Side-chain swaps in a minibinder against a Methylomonas protein

The target is a carboxypeptidase regulatory-like domain-containing protein from Methylomonas, possibly a single domain of it. Its binding site consists mainly of strands, bordered by loops and a helix. All structures and binding effects described here are computed estimates and would need confirming by experiment.

Target sequence: MKLFHLAFMLPWIAYSFSAIADPAPLQPQIQGDVTFVSGGIGGDERDALQAVRADYNLSLLFSMQGTGEYFSDVAVRINDAKNQTVLDTVSDGPMLFAKLKPGRYRISAAHEGQEIRKTVTVDNKHRSPLSFTWPGD

Starting binder, 66 residues: EDELLKILFRMQEAQDNEERRRIKKEAARRFKADPNGKEKFRKYLKEYPFVKFLMYEDEIKEILSD

Co-folded model of the target and the binder:
Amino acid sequence: MKLFHLAFMLPWIAYSFSAIADPAPLQPQIQGDVTFVSGGIGGDERDALQAVRADYNLSLLFSMQGTGEYFSDVAVRINDAKNQTVLDTVSDGPMLFAKLKPGRYRISAAHEGQEIRKTVTVDNKHRSPLSFTWPGD
Amino acid sequence: EDELLKILFRMQEAQDNEERRRIKKEAARRFKADPNGKEKFRKYLKEYPFVKFLMYEDEIKEILSD
Repeated sequence: MKLFHLAFMLPWIAYSFSAIADPAPLQPQIQGDVTFVSGGIGGDERDALQAVRADYNLSLLFSMQGTGEYFSDVAVRINDAKNQTVLDTVSDGPMLFAKLKPGRYRISAAHEGQEIRKTVTVDNKHRSPLSFTWPGD
Repeated sequence: EDELLKILFRMQEAQDNEERRRIKKEAARRFKADPNGKEKFRKYLKEYPFVKFLMYEDEIKEILSD
């Protein structure tokens, strides 16, 4: 009667710690000198983003025009004033925060092949929020 | 059709932060001039997350202040 009690306990413990109890904080990513985080599909992710927002000087929101419905999988490219690409990624949710060196940037966001371009000047004191909206259907 | 809500959507569509700042100033004036402006603004804050995303807390406080 020595085999069955060990097997029963181990799978339960591993499952509890790794699979179900992993509402991990959003994972910052790094591309070159740019630290960024994206997400916000659910309310818990949006709350987690809000908790770290002060660490970033650029905040991007991707939504449907007129309704505020959120989009994910937005292709984001950020170029500096010398037209060098400093970030090129796909956002994991409707919100993307980035830490950029102070300066002027051109931001391109594309949702389902529709590109919107905006400019922004960032500093070390402000979140520099921008919103990108696409027509609904 | 709500002209106050339309101003908030214009803020959403702003091309840069300078344009957004101008629209925020217009929004503050119009919400404060409307007799029901605070009630409408609280409703829109709840209904449209982009408003809180794009406005700083002191800008929100200004509209909601006496």

Initially, binder F53, in helix 4, lies against target R53, S59, L60, L61, M95, F97 and P129. Binder P49, L54 and Y56 add neighbouring contacts, while F9, Q12, E13, A14 and R20 reach the target from helix 1, helix 2 and the loop between them.

1. The A14->W/D16->L change is predicted to decrease affinity sharply. In the starting loop, binder A14 makes a backbone hydrogen bond to target K118, and binder D16 grazes target T119. This design cannot be placed reliably; bulky hydrophobic groups may suit the loop poorly, but neither swap is isolated.

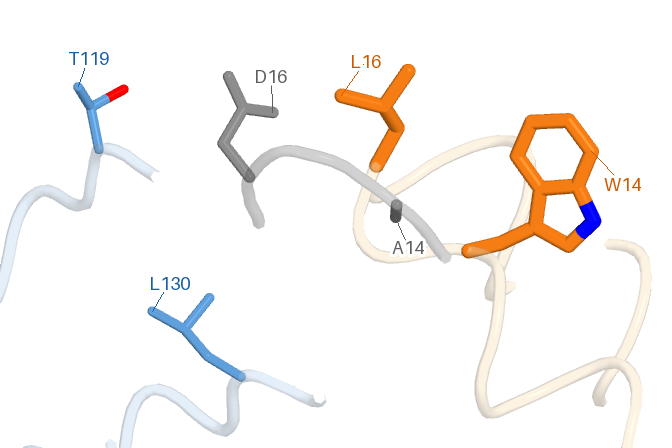
Binder swaps A14->W/D16->L near target T119 and L130, with old side chains gray, new ones orange and target residues blue. Dashes in these pictures mark polar contacts in a single prediction; the text follows the consensus of the predictions, so the two can differ.

2. Modelled binding under A14->Q/N17->V is impaired. Binder A14 bonds through its backbone to target K118, and binder N17, in helix 2, lightly touches target V120, S128, P129 and L130. Valine's low helix preference might contribute, but no dependable pose shows the new contacts.

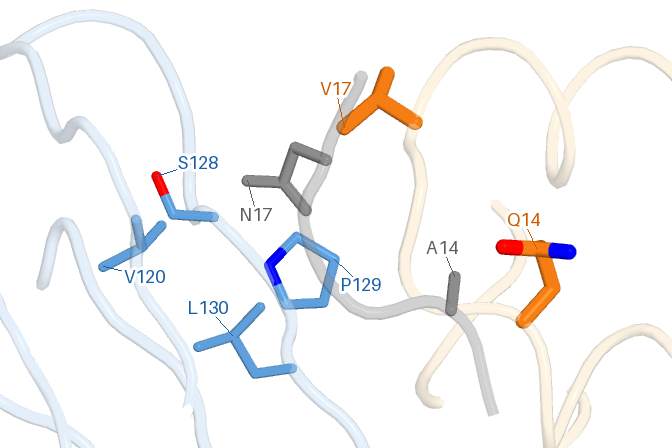
Binder swaps A14->Q/N17->V with target V120, S128, P129 and L130.

3. Design D16->S/Y48->W behaves computationally as a compromised binder. The original loop residues only brush target T119 and T67, respectively, and the new placement is uncertain. Such marginal contacts do not explain the loss.

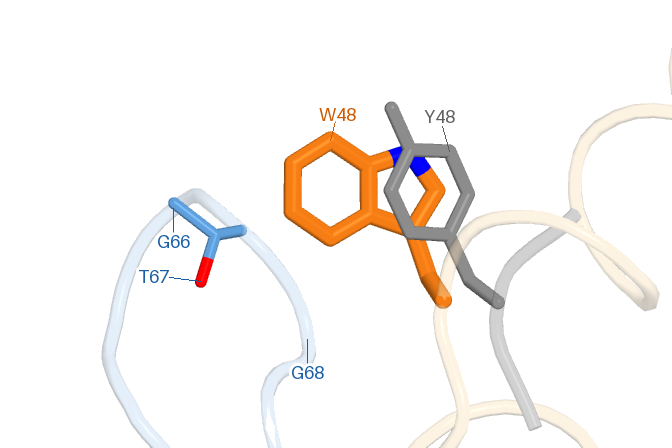
Binder swap Y48->W with target G66, T67 and G68.

4. With Q12->S/P49->L installed, the design is expected to prove a far inferior binder. Binder Q12 originally hydrogen-bonds to target S63 and rests on T133, while binder P49 meets target Y70. No trustworthy complex emerges. Serine may lack the reach, or replacing proline may disturb helix 4.

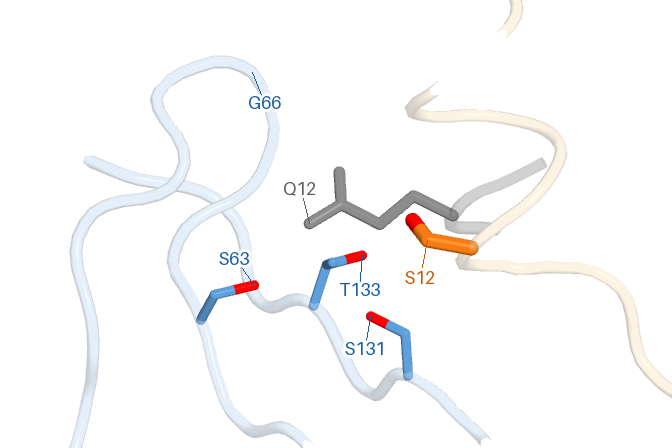
Binder swap Q12->S, overlaid on the earlier pose, with target S63, G66, S131 and T133.

5. The Q12->A/F53->Y change decreases predicted affinity. Alanine lacks the amide that bonds to target S63, and tyrosine brings a hydroxyl to the ring lying among target L61, M95 and F97. Either could be costly, and the binding geometry is unresolved.

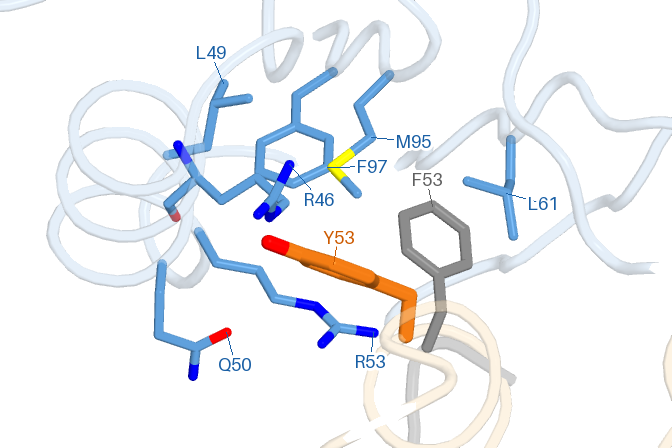
Binder swap F53->Y with target Q50, R53, L61, M95 and F97.

6. Computed binding under E13->D/K52->A is roughly preserved. The shorter binder D13 trades a hydrogen bond to target T133 for faint contact with target K118 and T133. Binder residue 52 skims target R53 either way. Neither original side chain appears essential, and the start remains the working design.

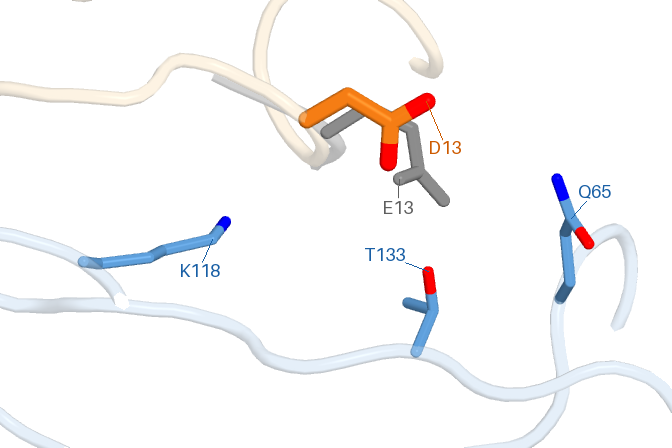
Binder swap E13->D with target Q65, K118 and T133.

7. Design F9->W/D16->E behaves as a greatly improved binder in prediction and becomes the working design. Where binder D16 only grazes target T119, E16 forms a salt bridge with target R104, packs against V120 and T121, and hydrogen-bonds to the T121 backbone and side chain. Binder residue 9 leaves target G66 and just reaches Q65. The pose shifts: binder Q12 moves from target S63 and T133 to S131, and binder Q15 settles against target K118. Glutamate's reach plausibly helps in this setting, although the swaps act together.

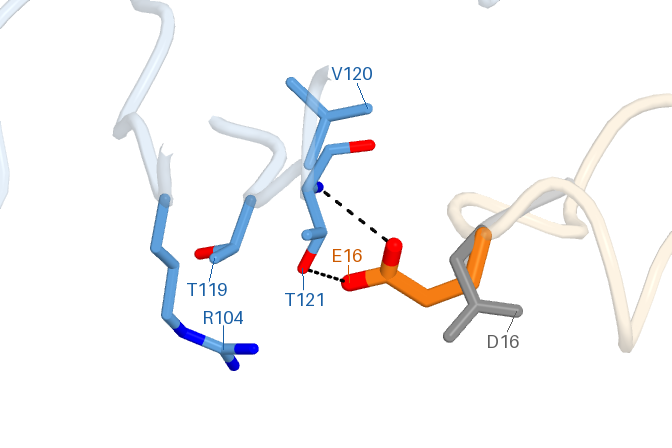
Binder swap D16->E, with the earlier binder overlaid on the variant's pose, beside target R104, T119, V120 and T121.

8. With N17->D installed, the design is predicted to be a superior binder, and the swap is carried forward. Binder residue 17 leaves target H126 and S128 to lie against V120 and T121, hydrogen-bonding to the T121 backbone and side chain and, through its own backbone, to T119. Binder E16 exchanges packing against target V120 for a bond to T119, and binder E18 gains a salt bridge with target R104. A short carboxylate appears well matched to this strand's hydrogen-bond donors.

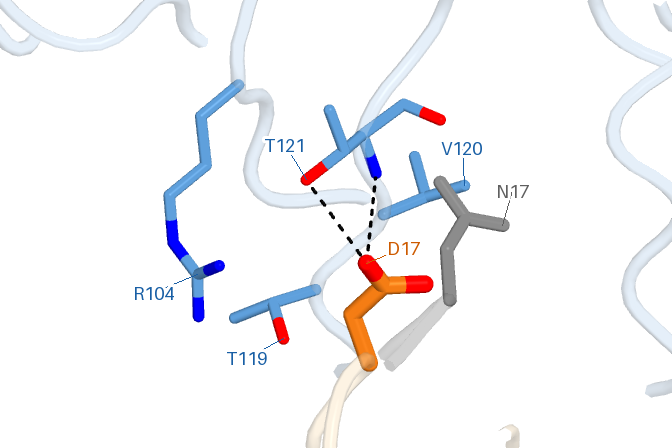
Binder swap N17->D, with the earlier binder overlaid on the variant's pose, beside target R104, T119, V120 and T121.

9. The E16->N/F53->E change greatly decreases computed affinity. Asparagine removes the charge paired with target R104, while glutamate replaces the ring seated on target L61, M95 and F97. Burying a charge there is probably unfavorable, but no credible pose is available and the effects cannot be separated.

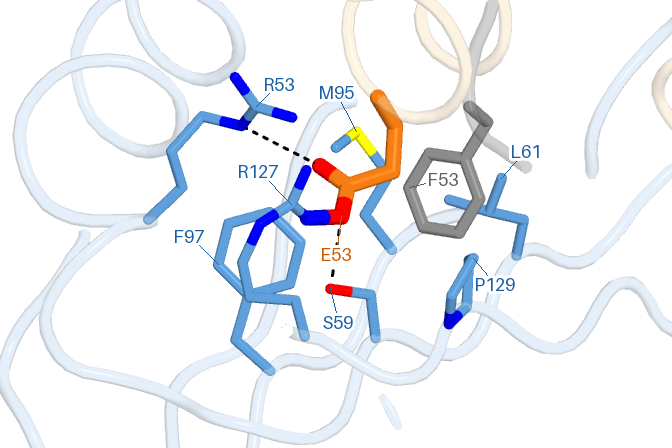
Binder swap F53->E with target R53, L61, M95, F97 and P129.

10. Predicted binding under E18->W/Y56->N is severely impaired. Binder residue 18 loses its salt bridge with target R104 and finds no lasting replacement. Binder Y56 leans on target H126, R127 and P129 and bonds to the S128 backbone, whereas asparagine scarcely reaches R127. Either loss could matter.

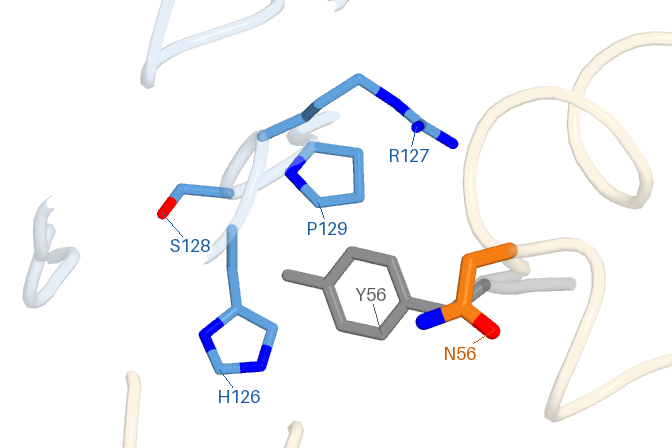
Binder swap Y56->N with target H126, R127, S128 and P129.

11. Design E16->D is modelled as a badly compromised binder. The shorter side chain gives up the salt bridge with target R104 and the hydrogen bond to T119. Binder Q12 also loses its hold on target S131, and binder D17 its backbone bond to target T119. In this sequence background, the shortening seems to loosen neighbouring contacts too.

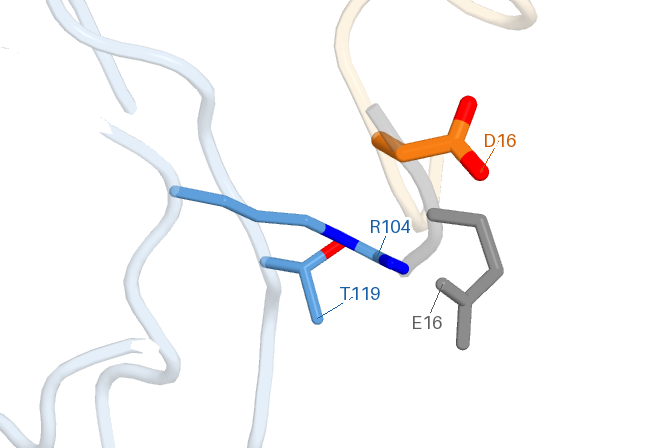
Binder swap E16->D with target R104 and T119.

12. With D17->E installed, the design is expected to bind far more weakly. Glutamate keeps aspartate's contacts with target T119, V120 and T121. However, binder E16 and E18 lose their salt bridges with target R104, and binder Q12 its bond to the target S131 backbone. Accommodating the extra methylene may displace these neighbours.

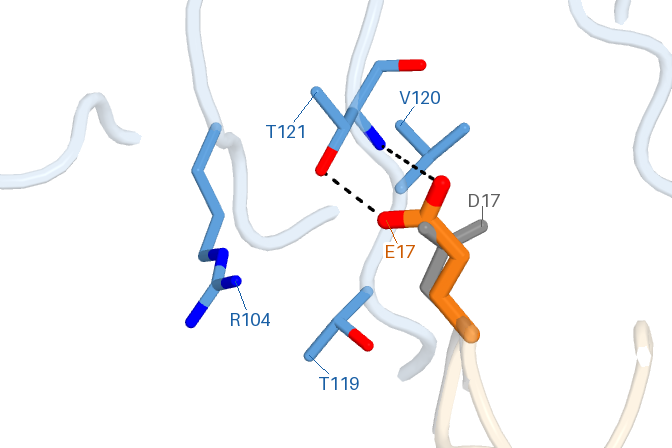
Binder swap D17->E with target R104, T119, V120 and T121.

13. The E16->D/I23->T change increases predicted affinity, and both swaps enter the working design. Binder D16 again only grazes target T119. Both salt bridges with target R104 disappear, as do the bonds from binder Q12 to the target S131 backbone and from the binder D17 backbone to target T119. Binder A14 gains a backbone bond to target K118, and binder R20 packs against target V120. Only I23->T distinguishes this from design 11, so it accounts for the reversal. Yet binder residue 23, in helix 2, has no stable target contact before or after; an indirect effect on the helix's position is one possibility.

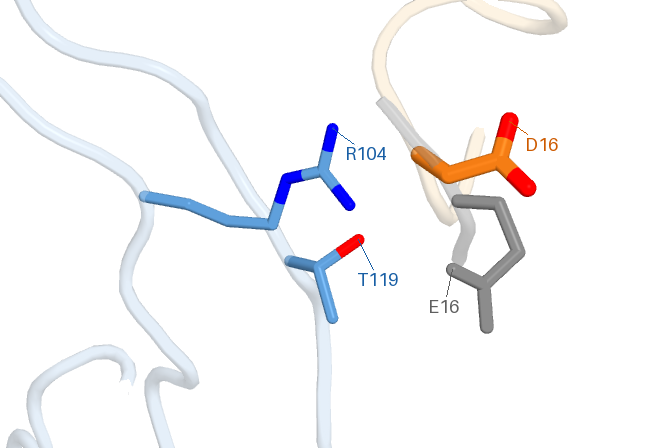
Binder swap E16->D beside target R104 and T119.

14. Modelled binding under F53->V is strongly impaired. Binder F53 spans target R53, S59, L60, L61, M95, F97 and P129, whereas the valine design has no reliable placement. This single swap suggests that hydrophobicity is insufficient without the ring's size and shape.

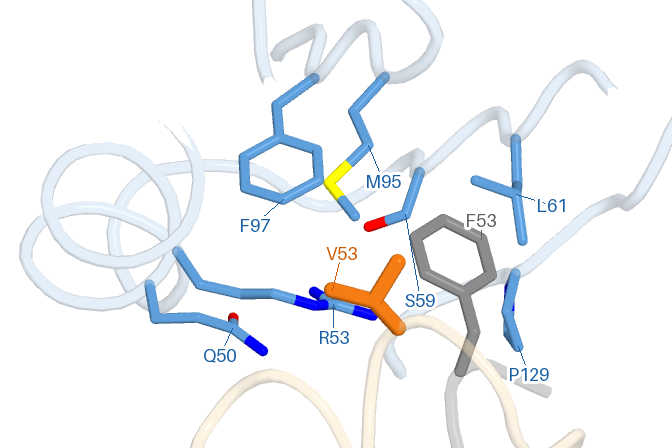
Binder swap F53->V with target R53, L61, M95, F97 and P129.

15. Design D17->E/F50->D behaves computationally as a much poorer binder. Binder residue 17 loses its hydrogen bonds to target T121 and now only skims that strand, and binder R20 leaves target V120. Binder D50 sits closer against target L61 than phenylalanine does and bonds to S63, while binder W9 meets target G66. These gains evidently do not compensate, consistent with glutamate fitting position 17 poorly.

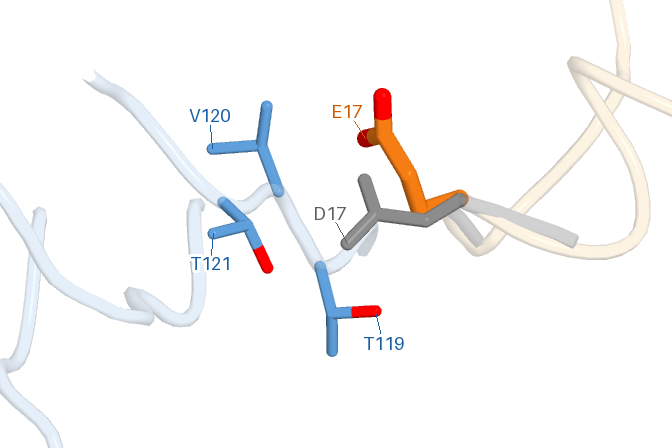
Binder swap D17->E with target T119, V120 and T121.

16. With E13->Q/F53->E installed, the design is predicted to prove far inferior. Binder residue 13 remains marginal beside target K118. Binder E53 bonds to target Q50 and forms a salt bridge with target R53, but of the ring's broad packing only that against L61 survives. Binder Y56 shifts its bond from the target S128 backbone to that of R127, and binder P49 meets target Y70. New polar contacts probably cannot replace the lost nonpolar burial.

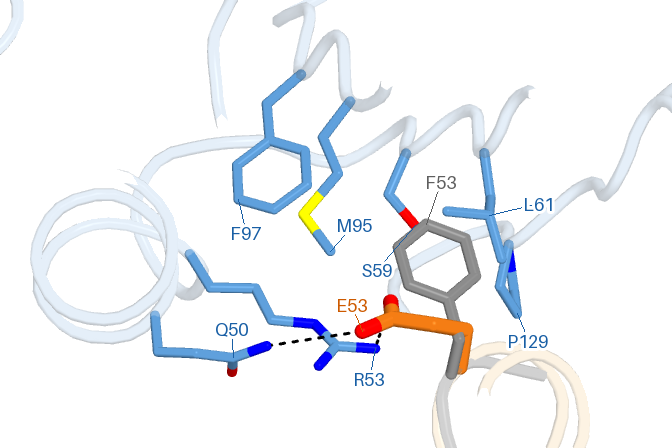
Binder swap F53->E with target Q50, R53, L61, M95 and F97.

17. The D17->H change markedly decreases computed affinity. It removes the carboxylate that bonds to target T121 and lies against V120, and no convincing bound arrangement results. The larger, mostly neutral imidazole presumably cannot reproduce that fit.

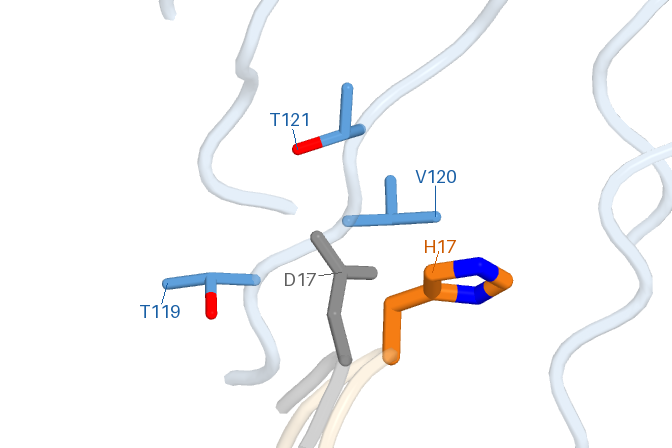
Binder swap D17->H, overlaid on the earlier pose, with target T119, V120 and T121.

Design 13 is the best overall, with a confidently modelled interface and much better predicted binding than the start. It carries F9->W/N17->D/I23->T, position 16 having returned to aspartate.

Final binder: EDELLKILWRMQEAQDDEERRRTKKEAARRFKADPNGKEKFRKYLKEYPFVKFLMYEDEIKEILSD

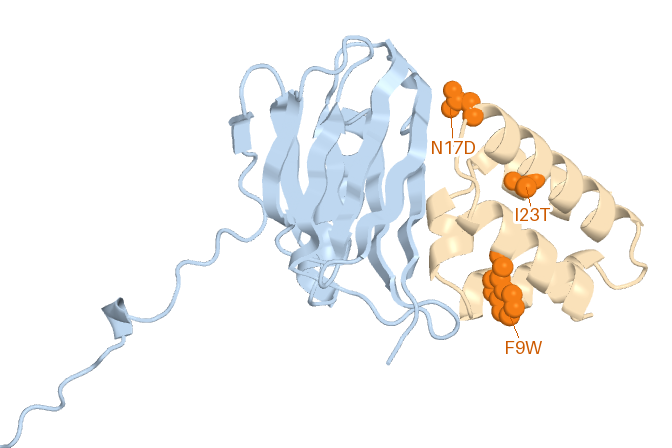
The final complex, with the target pale blue, the binder pale orange and side chains that differ from the start as orange spheres.

The predictions favor two anchoring regions. One centres on phenylalanine at binder position 53, covering the largely nonpolar patch around target L61, M95 and F97. Beside it, the aliphatic binder L54 packs against target P129, L130 and S131, and the aromatic binder Y56 rests on target H126 and P129 while bonding to the S128 backbone.

The other is mainly polar and follows the target strand from K118 to T121. Here the predictions favor a short acid, aspartate, at binder position 17 to engage target T121. Binder Q12, A14, Q15 and R20 add hydrogen bonds involving backbone atoms, and the Q12 side chain also meets target S131 and T133. At binder position 16, glutamate is preferred alongside I23, but aspartate does well with T23. Binder W9 is retained without a separate test.

The predictions argue against small or charged residues at binder position 53 and longer or bulkier ones at 17. Tyrosine at 53, bulky hydrophobic groups at 14 and 16, and loss of Q12 or Y56 also fare poorly, though only paired swaps support these cautions. A new salt bridge or hydrogen bond does not by itself ensure better predicted binding.